Nanobody variants against prophage pi2 protein 36

Target, prophage pi2 protein 36: MMWDEEITLLTPDGYDEDSLGQQIPKTKKNIVLGYEKPMNRAEFYQAGQSGIEVTHTLVIHPFEYNNEQTLLYQGLLLTVVRHYKTSNEELELVCRLKVGDSNGQ

Starting nanobody, numbered sequentially along the chain: EVQLQASGGGLVQAGGSLRLSCAASRSISTFSYMGWYRQAPGKQRELVASILSVDYIYYPDSVKGRFAISRDNAENTVYLQMNSLKPEDTAVYYCNTVDGGLDSFWGQGTQVTVSS

None of these binders was made or assayed, and all structures and binding effects are computed predictions.

The first variant, Tyr33Trp with Val98Ser, was annotated as a predicted worse binder. Originally, binder Tyr33 in CDR1 lay against target Leu72 and Leu77 and hydrogen-bonded to the Gly75 backbone, while binder Val98 in CDR3 also touched Leu77. The variant could not be docked reliably. Tryptophan lacks the tyrosine hydroxyl and serine is polar, so either may have suited this leucine patch poorly.

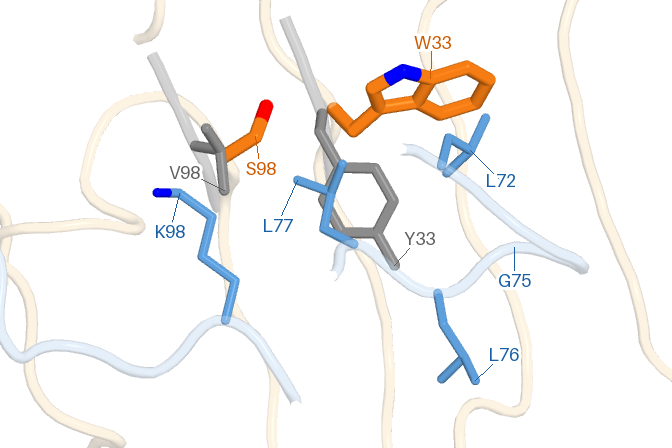
Tyr33Trp and Val98Ser laid onto the earlier pose near target Leu72, Gly75 and Leu77, with old side chains gray, new ones orange and target residues blue. In every panel, a dashed line is a polar contact in that particular model; the discussion ignores those that don't recur across predictions.

Tyr58Val with Gly100Val was evaluated next, and the prediction was strongly unfavorable. Binder Tyr58 in CDR2 had covered target Gln74 and Gly75, and Gly100 in CDR3 had grazed Pro12, Pro25 and Lys26. No dependable complex emerged. Valine branches next to the backbone, which may have constrained CDR3, but the two edits could not be separated.

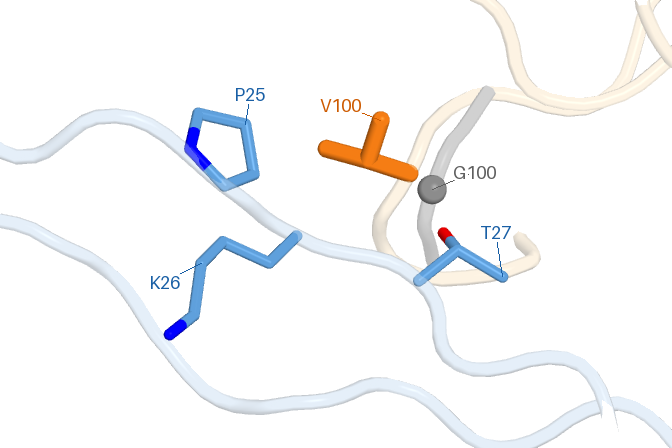
Gly100Val beside target Pro25, Lys26 and Thr27.

With Phe31Leu and Tyr58Thr, the binder was predicted to hold the target about as firmly as before. Position 31 in CDR1 made no lasting contact with either side chain. The shorter Thr58 kept target Gly75 but no longer reached Gln74. The binder shifted, bringing CDR3 onto target Thr27 while giving up framework Tyr37's contact with Leu76. A ring at 58 appeared dispensable, and the starting design remained the current lead.

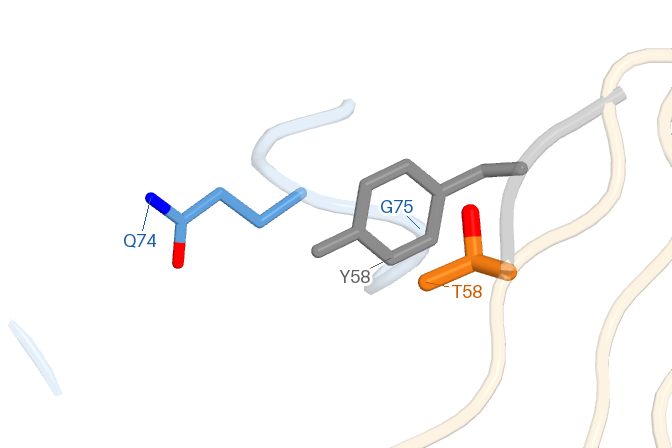
Tyr58Thr beside target Gln74 and Gly75.

For Asp103Gln with Ser104Gly, both in CDR3, computed affinity roughly matched the current lead. Neither aspartate nor glutamine at 103 engaged the target consistently. Glycine removed Ser104's contact with target Lys98, which apparently contributed little. Neither edit was kept.

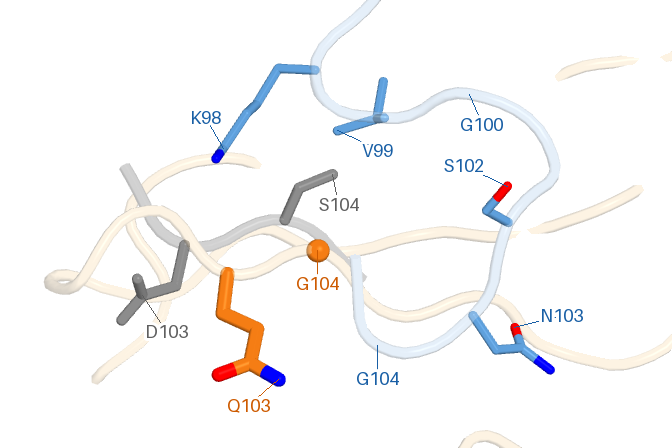
Ser104Gly and Asp103Gln near target Lys98, Val99 and Gly100.

Ser50Met with Asp103Gln was predicted to bind less well. Binder Ser50 in CDR2 had sat against target Gly75, hydrogen-bonding to its backbone, and the variant had no trustworthy placement. Gln103 had just been tolerated, which pointed to methionine, a longer side chain with no hydroxyl to offer.

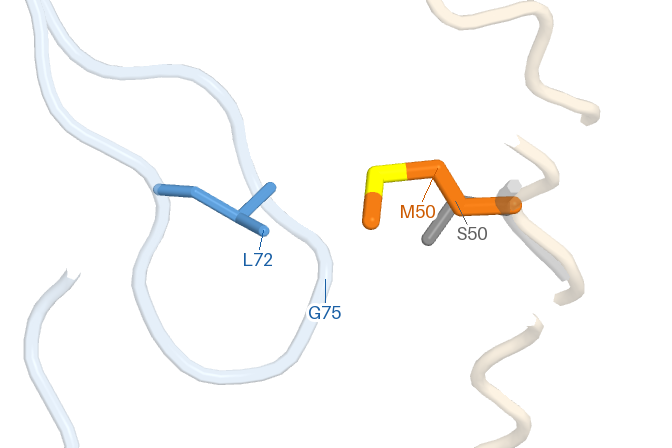
Ser50Met laid onto the earlier pose near target Leu72 and Gly75.

Leu52Tyr with Tyr58Leu drew a neutral prediction. In CDR2, binder Leu52 had only brushed target Leu10, Lys29 and Leu72, whereas tyrosine rested against the latter two. Leu58 kept Gln74 but lost Gly75, and the binder moved. Gains and losses may have cancelled, and the current lead stood.

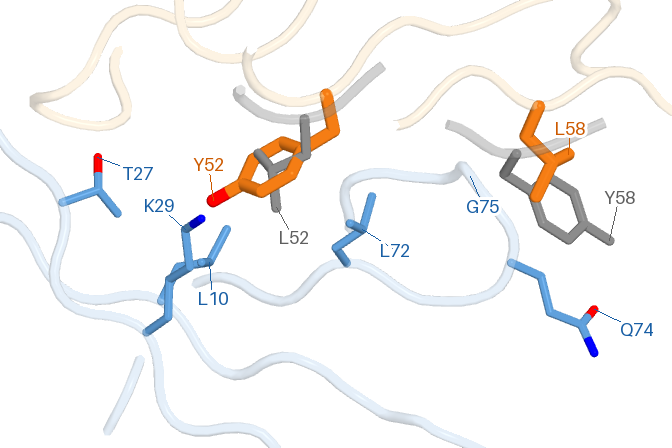
Leu52Tyr and Tyr58Leu near target Lys29, Leu72, Gln74 and Gly75.

With Ser32Leu and Asp103Arg, the modelled binder held the target much more firmly. In CDR1, leucine turned a glancing contact with target Thr27 into real packing, plausibly against the threonine methyl group. Arg103 came within light contact of target Asp101, where a positive charge should be more welcome than the former negative one. The binder also shifted, setting its Thr30 against target Ile24. Credit could not be divided, and both edits entered the current lead.

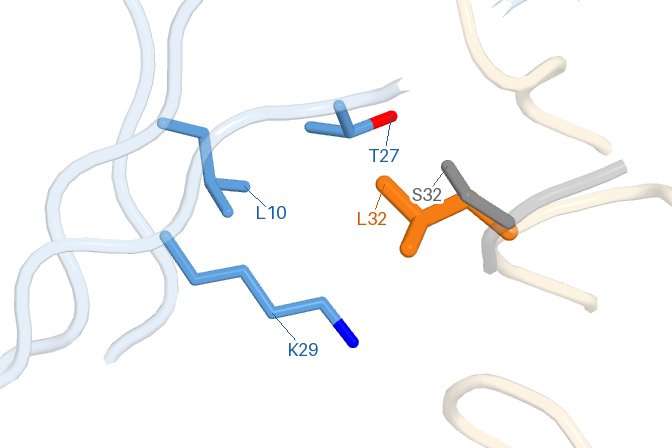
Ser32Leu beside target Leu10, Thr27 and Lys29.

For Tyr33Phe with Ser53Arg, predicted affinity fell below the current lead. Phe33 kept target Leu77 but lost Leu72 and, having no hydroxyl, the hydrogen bond to Gly75. In CDR2, Ser53 had hydrogen-bonded to target Lys29, and arginine put a second positive charge beside that lysine. Either change could explain the decline.

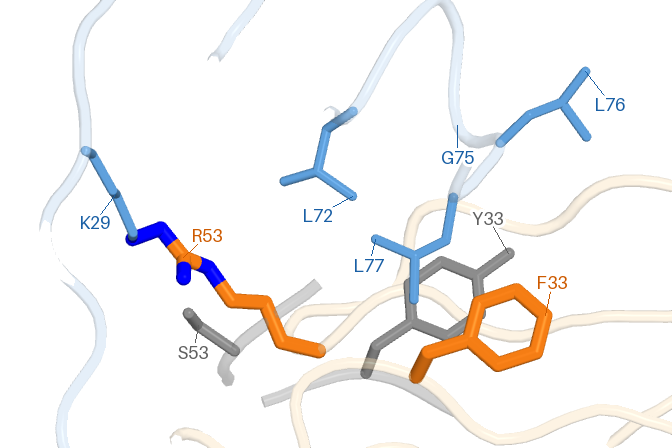
Tyr33Phe and Ser53Arg near target Lys29, Leu72, Gly75 and Leu77.

Tyr58Lys with Leu102Ile was annotated as a predicted weaker binder. Lys58 touched target Gly75 but not Gln74. In CDR3, Ile102 retained leucine's contacts with target Leu10, Thr11, Pro12, Thr27 and Thr70, and its backbone hydrogen bond to Lys98. Binder Ser53 lost its bond to Lys29. These modest differences did not clearly account for the result.

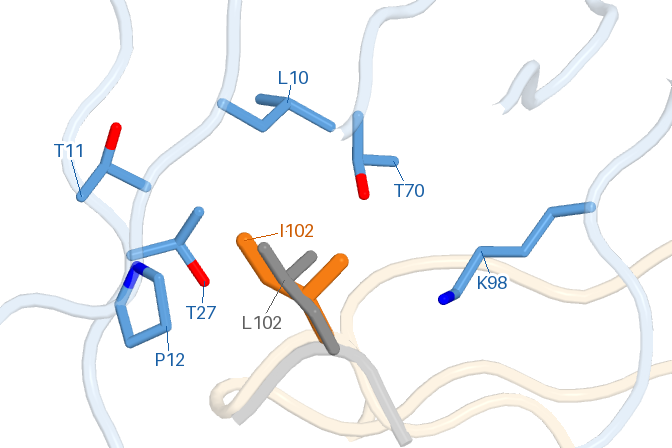
Leu102Ile among target Leu10, Thr11, Pro12, Thr27, Thr70 and Lys98.

Tyr58Trp with Gly100Ala was evaluated, and the computed effect was neutral. Tryptophan covered target Gln74 and Gly75 as tyrosine had. Ala100 leaned on target Pro25 but lacked glycine's backbone hydrogen bond to Thr27. As the binder shifted, target Leu10 passed from binder Leu102 to Leu52. Contacts seemed merely exchanged, and neither edit was retained.

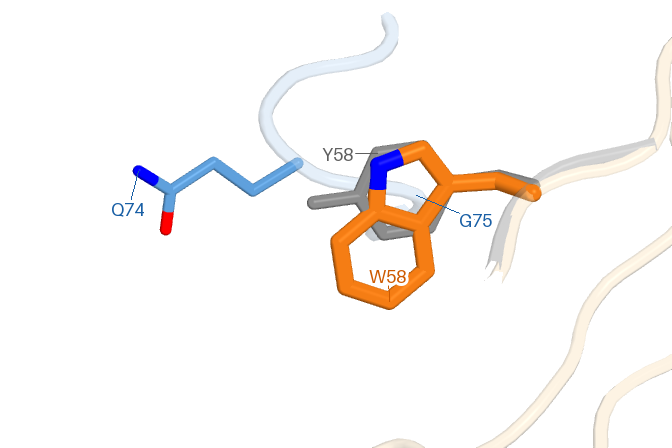
Tyr58Trp near target Gln74 and Gly75, with the old binder laid onto the new pose.

With Tyr58Asn and Val98Trp, the binder was expected to hold the target far less firmly. Asn58 traded target Gln74 for Leu76, and Trp98 reached beyond Leu77 to target Lys98 and Gly100. The binder moved, its framework Leu47 leaving Gly75 and Leu76 and its Ser53 leaving Lys29. The bulky indole may have pushed the surfaces out of register, although asparagine could also have contributed.

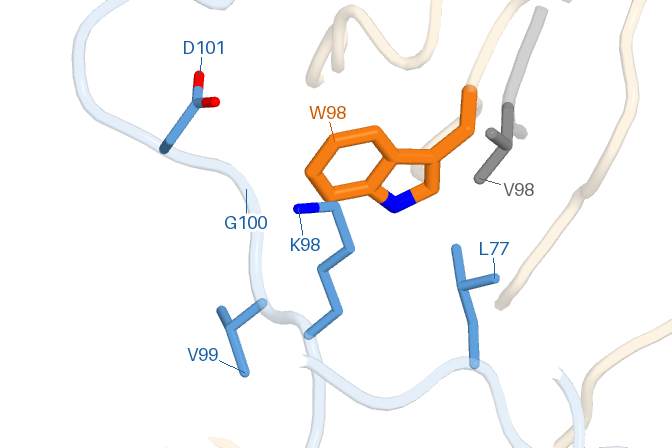
Val98Trp near target Leu77, Lys98 and Gly100.

For Ser50Met with Gly101His, modelled affinity dropped far below the current lead. Met50 touched target Leu72 and Gly75 but gave up the backbone hydrogen bond. His101 in CDR3 lost even glycine's faint contacts with target Pro12, Pro25 and Thr27. In the altered pose, binder Leu52 came off Leu72. This second loss with Met50 suggested that added packing could not replace a small hydrogen-bonding residue there.

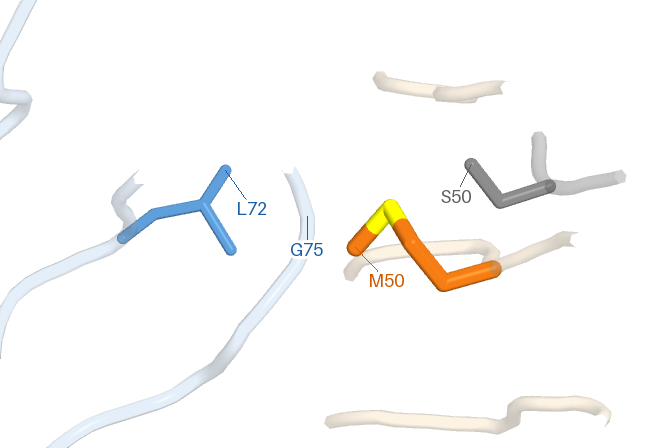
Ser50Met beside target Leu72 and Gly75.

Ser50Gly with Leu102Lys was expected to be a much worse binder. No credible bound arrangement was found. Glycine removed the hydroxyl that had bonded to target Gly75, and lysine brought a charge to the position nestled against target Leu10 and Pro12. Both were plausible liabilities.

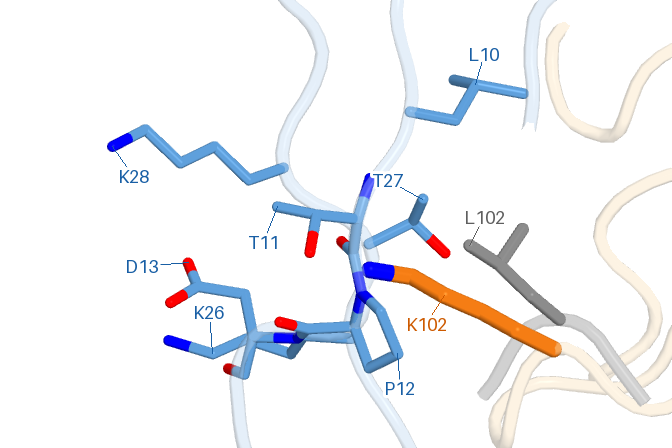
Leu102Lys laid onto the earlier pose near target Leu10, Thr11, Pro12 and Thr27.

Leu102Ile with Phe105Asn, both in CDR3, received an unfavorable prediction. The binder was displaced, and Ile102 kept none of leucine's contacts. Asn105 lost phenylalanine's slight touch on target Ser102. Isoleucine had fitted this site in an earlier variant, so its shape alone did not explain the displacement, and Phe105 may have helped support the loop.

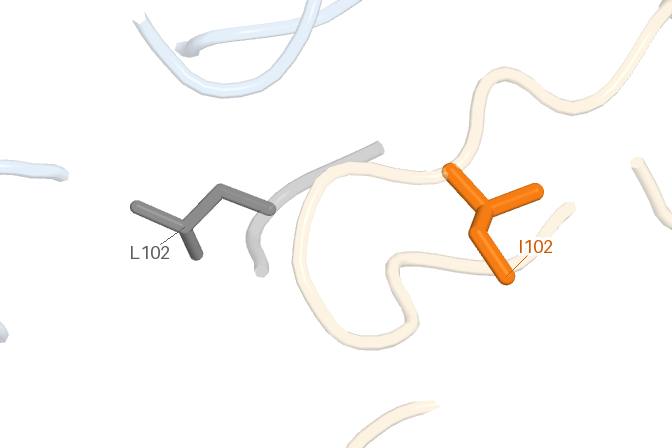
Leu102Ile with the old binder laid onto the new pose and no target residue near enough to draw.

With Leu52Phe and Gly101Asp, the binder was predicted to grip the target more firmly. Leu52 had rested only on target Leu72, while phenylalanine spread across Leu10, Lys29, Leu72 and Leu77. A flat hydrophobic ring suits leucines and the aliphatic stem of a lysine. Binder Asp101 only grazed target Pro12 and Tyr15. Binder Ser104 gained a hydrogen bond to the target Lys98 backbone, though Ser53 lost its bond to Lys29 and Tyr33 left Leu72. The ring was the more visible explanation, but it was never tested alone. This variant became the current lead.

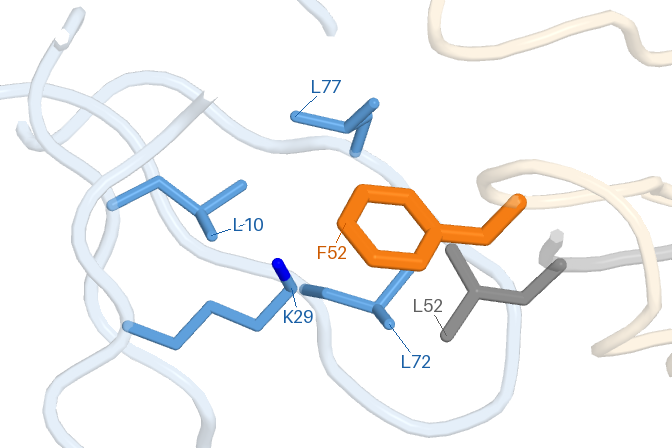
Leu52Phe among target Leu10, Lys29, Leu72 and Leu77.

For Val98Ala with Gly100Tyr, computed affinity rose above the current lead. Alanine largely withdrew from target Leu77. Tyr100 settled against target Pro25 and Lys26, which glycine had only skimmed, and its backbone hydrogen-bonded to Thr27. Aromatic rings often pack well on proline. Binder Tyr33 regained Leu72 and Leu102 regained Thr27, perhaps helped by the room left at 98, while Ser104 lost its new bond. Both edits were carried forward.

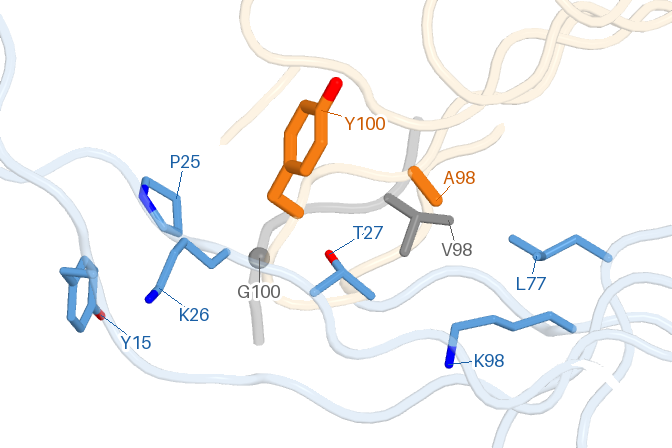
Gly100Tyr and Val98Ala near target Pro25, Lys26, Thr27 and Leu77.

Tyr100Phe with Asp101Glu was annotated as a predicted poorer binder. Phe100 kept target Pro25 and picked up Tyr15, but lost Lys26 and the Thr27 hydrogen bond. That bond came from the backbone, so any effect of the missing hydroxyl on it was presumably indirect. Binder Asp101 had by now been resting on Pro25, whereas the longer glutamate only brushed Pro12. Binder Leu102 also left Thr27, suggesting a less well seated loop.

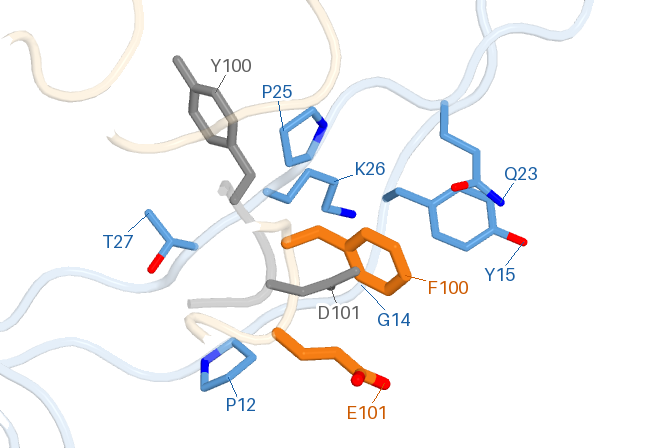
Tyr100Phe and Asp101Glu near target Pro12, Tyr15, Pro25, Lys26 and Thr27.

Leu32His with Ser53Gly was evaluated, and the predicted effect was markedly unfavorable. His32 replaced leucine's packing on target Thr27 with a hydrogen bond and touched Pro25. Binder Tyr100 lost its own bond to Thr27, and Leu102 lost Thr11, so histidine may have disturbed the neighboring CDR3. Gly53 could not bond to target Lys29 as serine had in the current lead, although earlier variants had tolerated losing that bond.

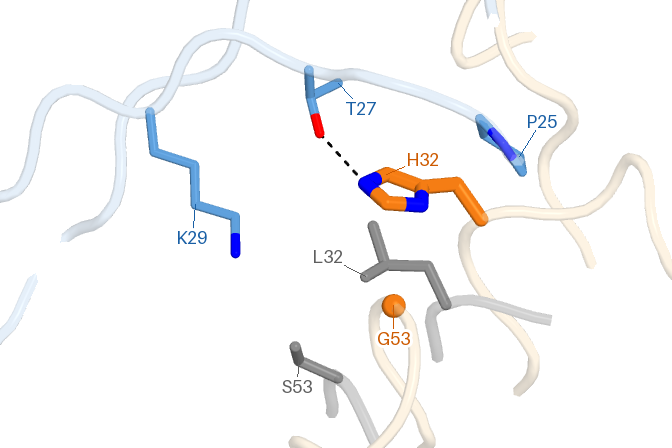
Leu32His and Ser53Gly near target Pro25, Thr27 and Lys29.

With Tyr33His and Tyr58Asp, the modelled binder held the target much less firmly. Neither new residue stayed in contact, leaving behind the tyrosines' hold on target Leu72, Gln74, Gly75 and Leu77. The binder shifted, and its Tyr37 and Tyr56 came away from target Leu76 and Leu72. Smaller, more polar side chains probably suited this largely nonpolar surface poorly.

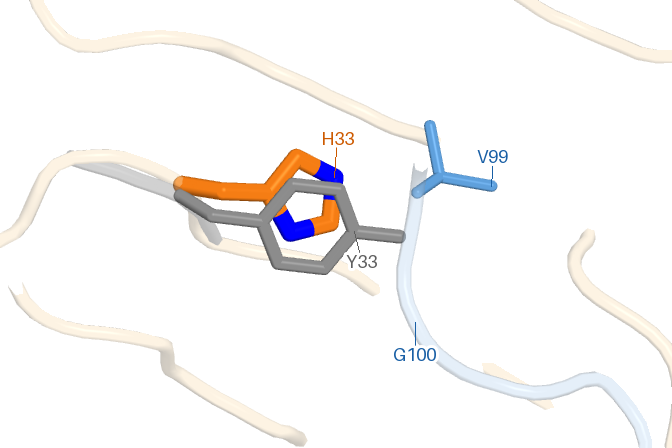
Tyr33His near target Val99 and Gly100, with the old binder laid onto the new pose.

The best design overall carried Ser32Leu, Leu52Phe, Val98Ala, Gly100Tyr, Gly101Asp and Asp103Arg. It was predicted to bind far better than the start, with a confidently modelled interface.

Final nanobody: EVQLQASGGGLVQAGGSLRLSCAASRSISTFLYMGWYRQAPGKQRELVASIFSVDYIYYPDSVKGRFAISRDNAENTVYLQMNSLKPEDTAVYYCNTADYDLRSFWGQGTQVTVSS

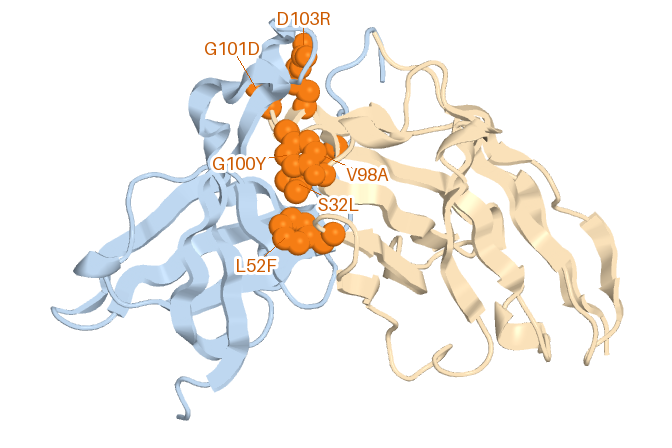
The final complex, with the target pale blue, the binder pale orange and side chains that differ from the start as orange spheres.

The predictions favored mostly hydrophobic coverage of two target regions, though the paired edits leave each single preference an inference. Around target Leu72 to Leu77, they favored binder Tyr33 and Ser50 hydrogen-bonding to the Gly75 backbone, a phenylalanine at 52 reaching across to Leu10, and support from framework Tyr37 and Leu47. Around target Leu10 to Pro12 and Pro25 to Thr27, they favored leucines at binder positions 32 and 102 and a tyrosine at 100, with aspartate at 101. A small nonpolar residue at binder 98, serine at 53 facing target Lys29, and arginine at 103 near target Asp101 completed the preferred set.

Binder position 58 tolerated threonine, leucine and tryptophan as well as tyrosine, while variants with valine, asparagine or a charge there were predicted to bind worse. The predictions also argued against replacing binder Tyr33, Ser50 or Leu102, against bulk at 98, valine at 100 or histidine at 32, and against a positive charge next to target Lys29.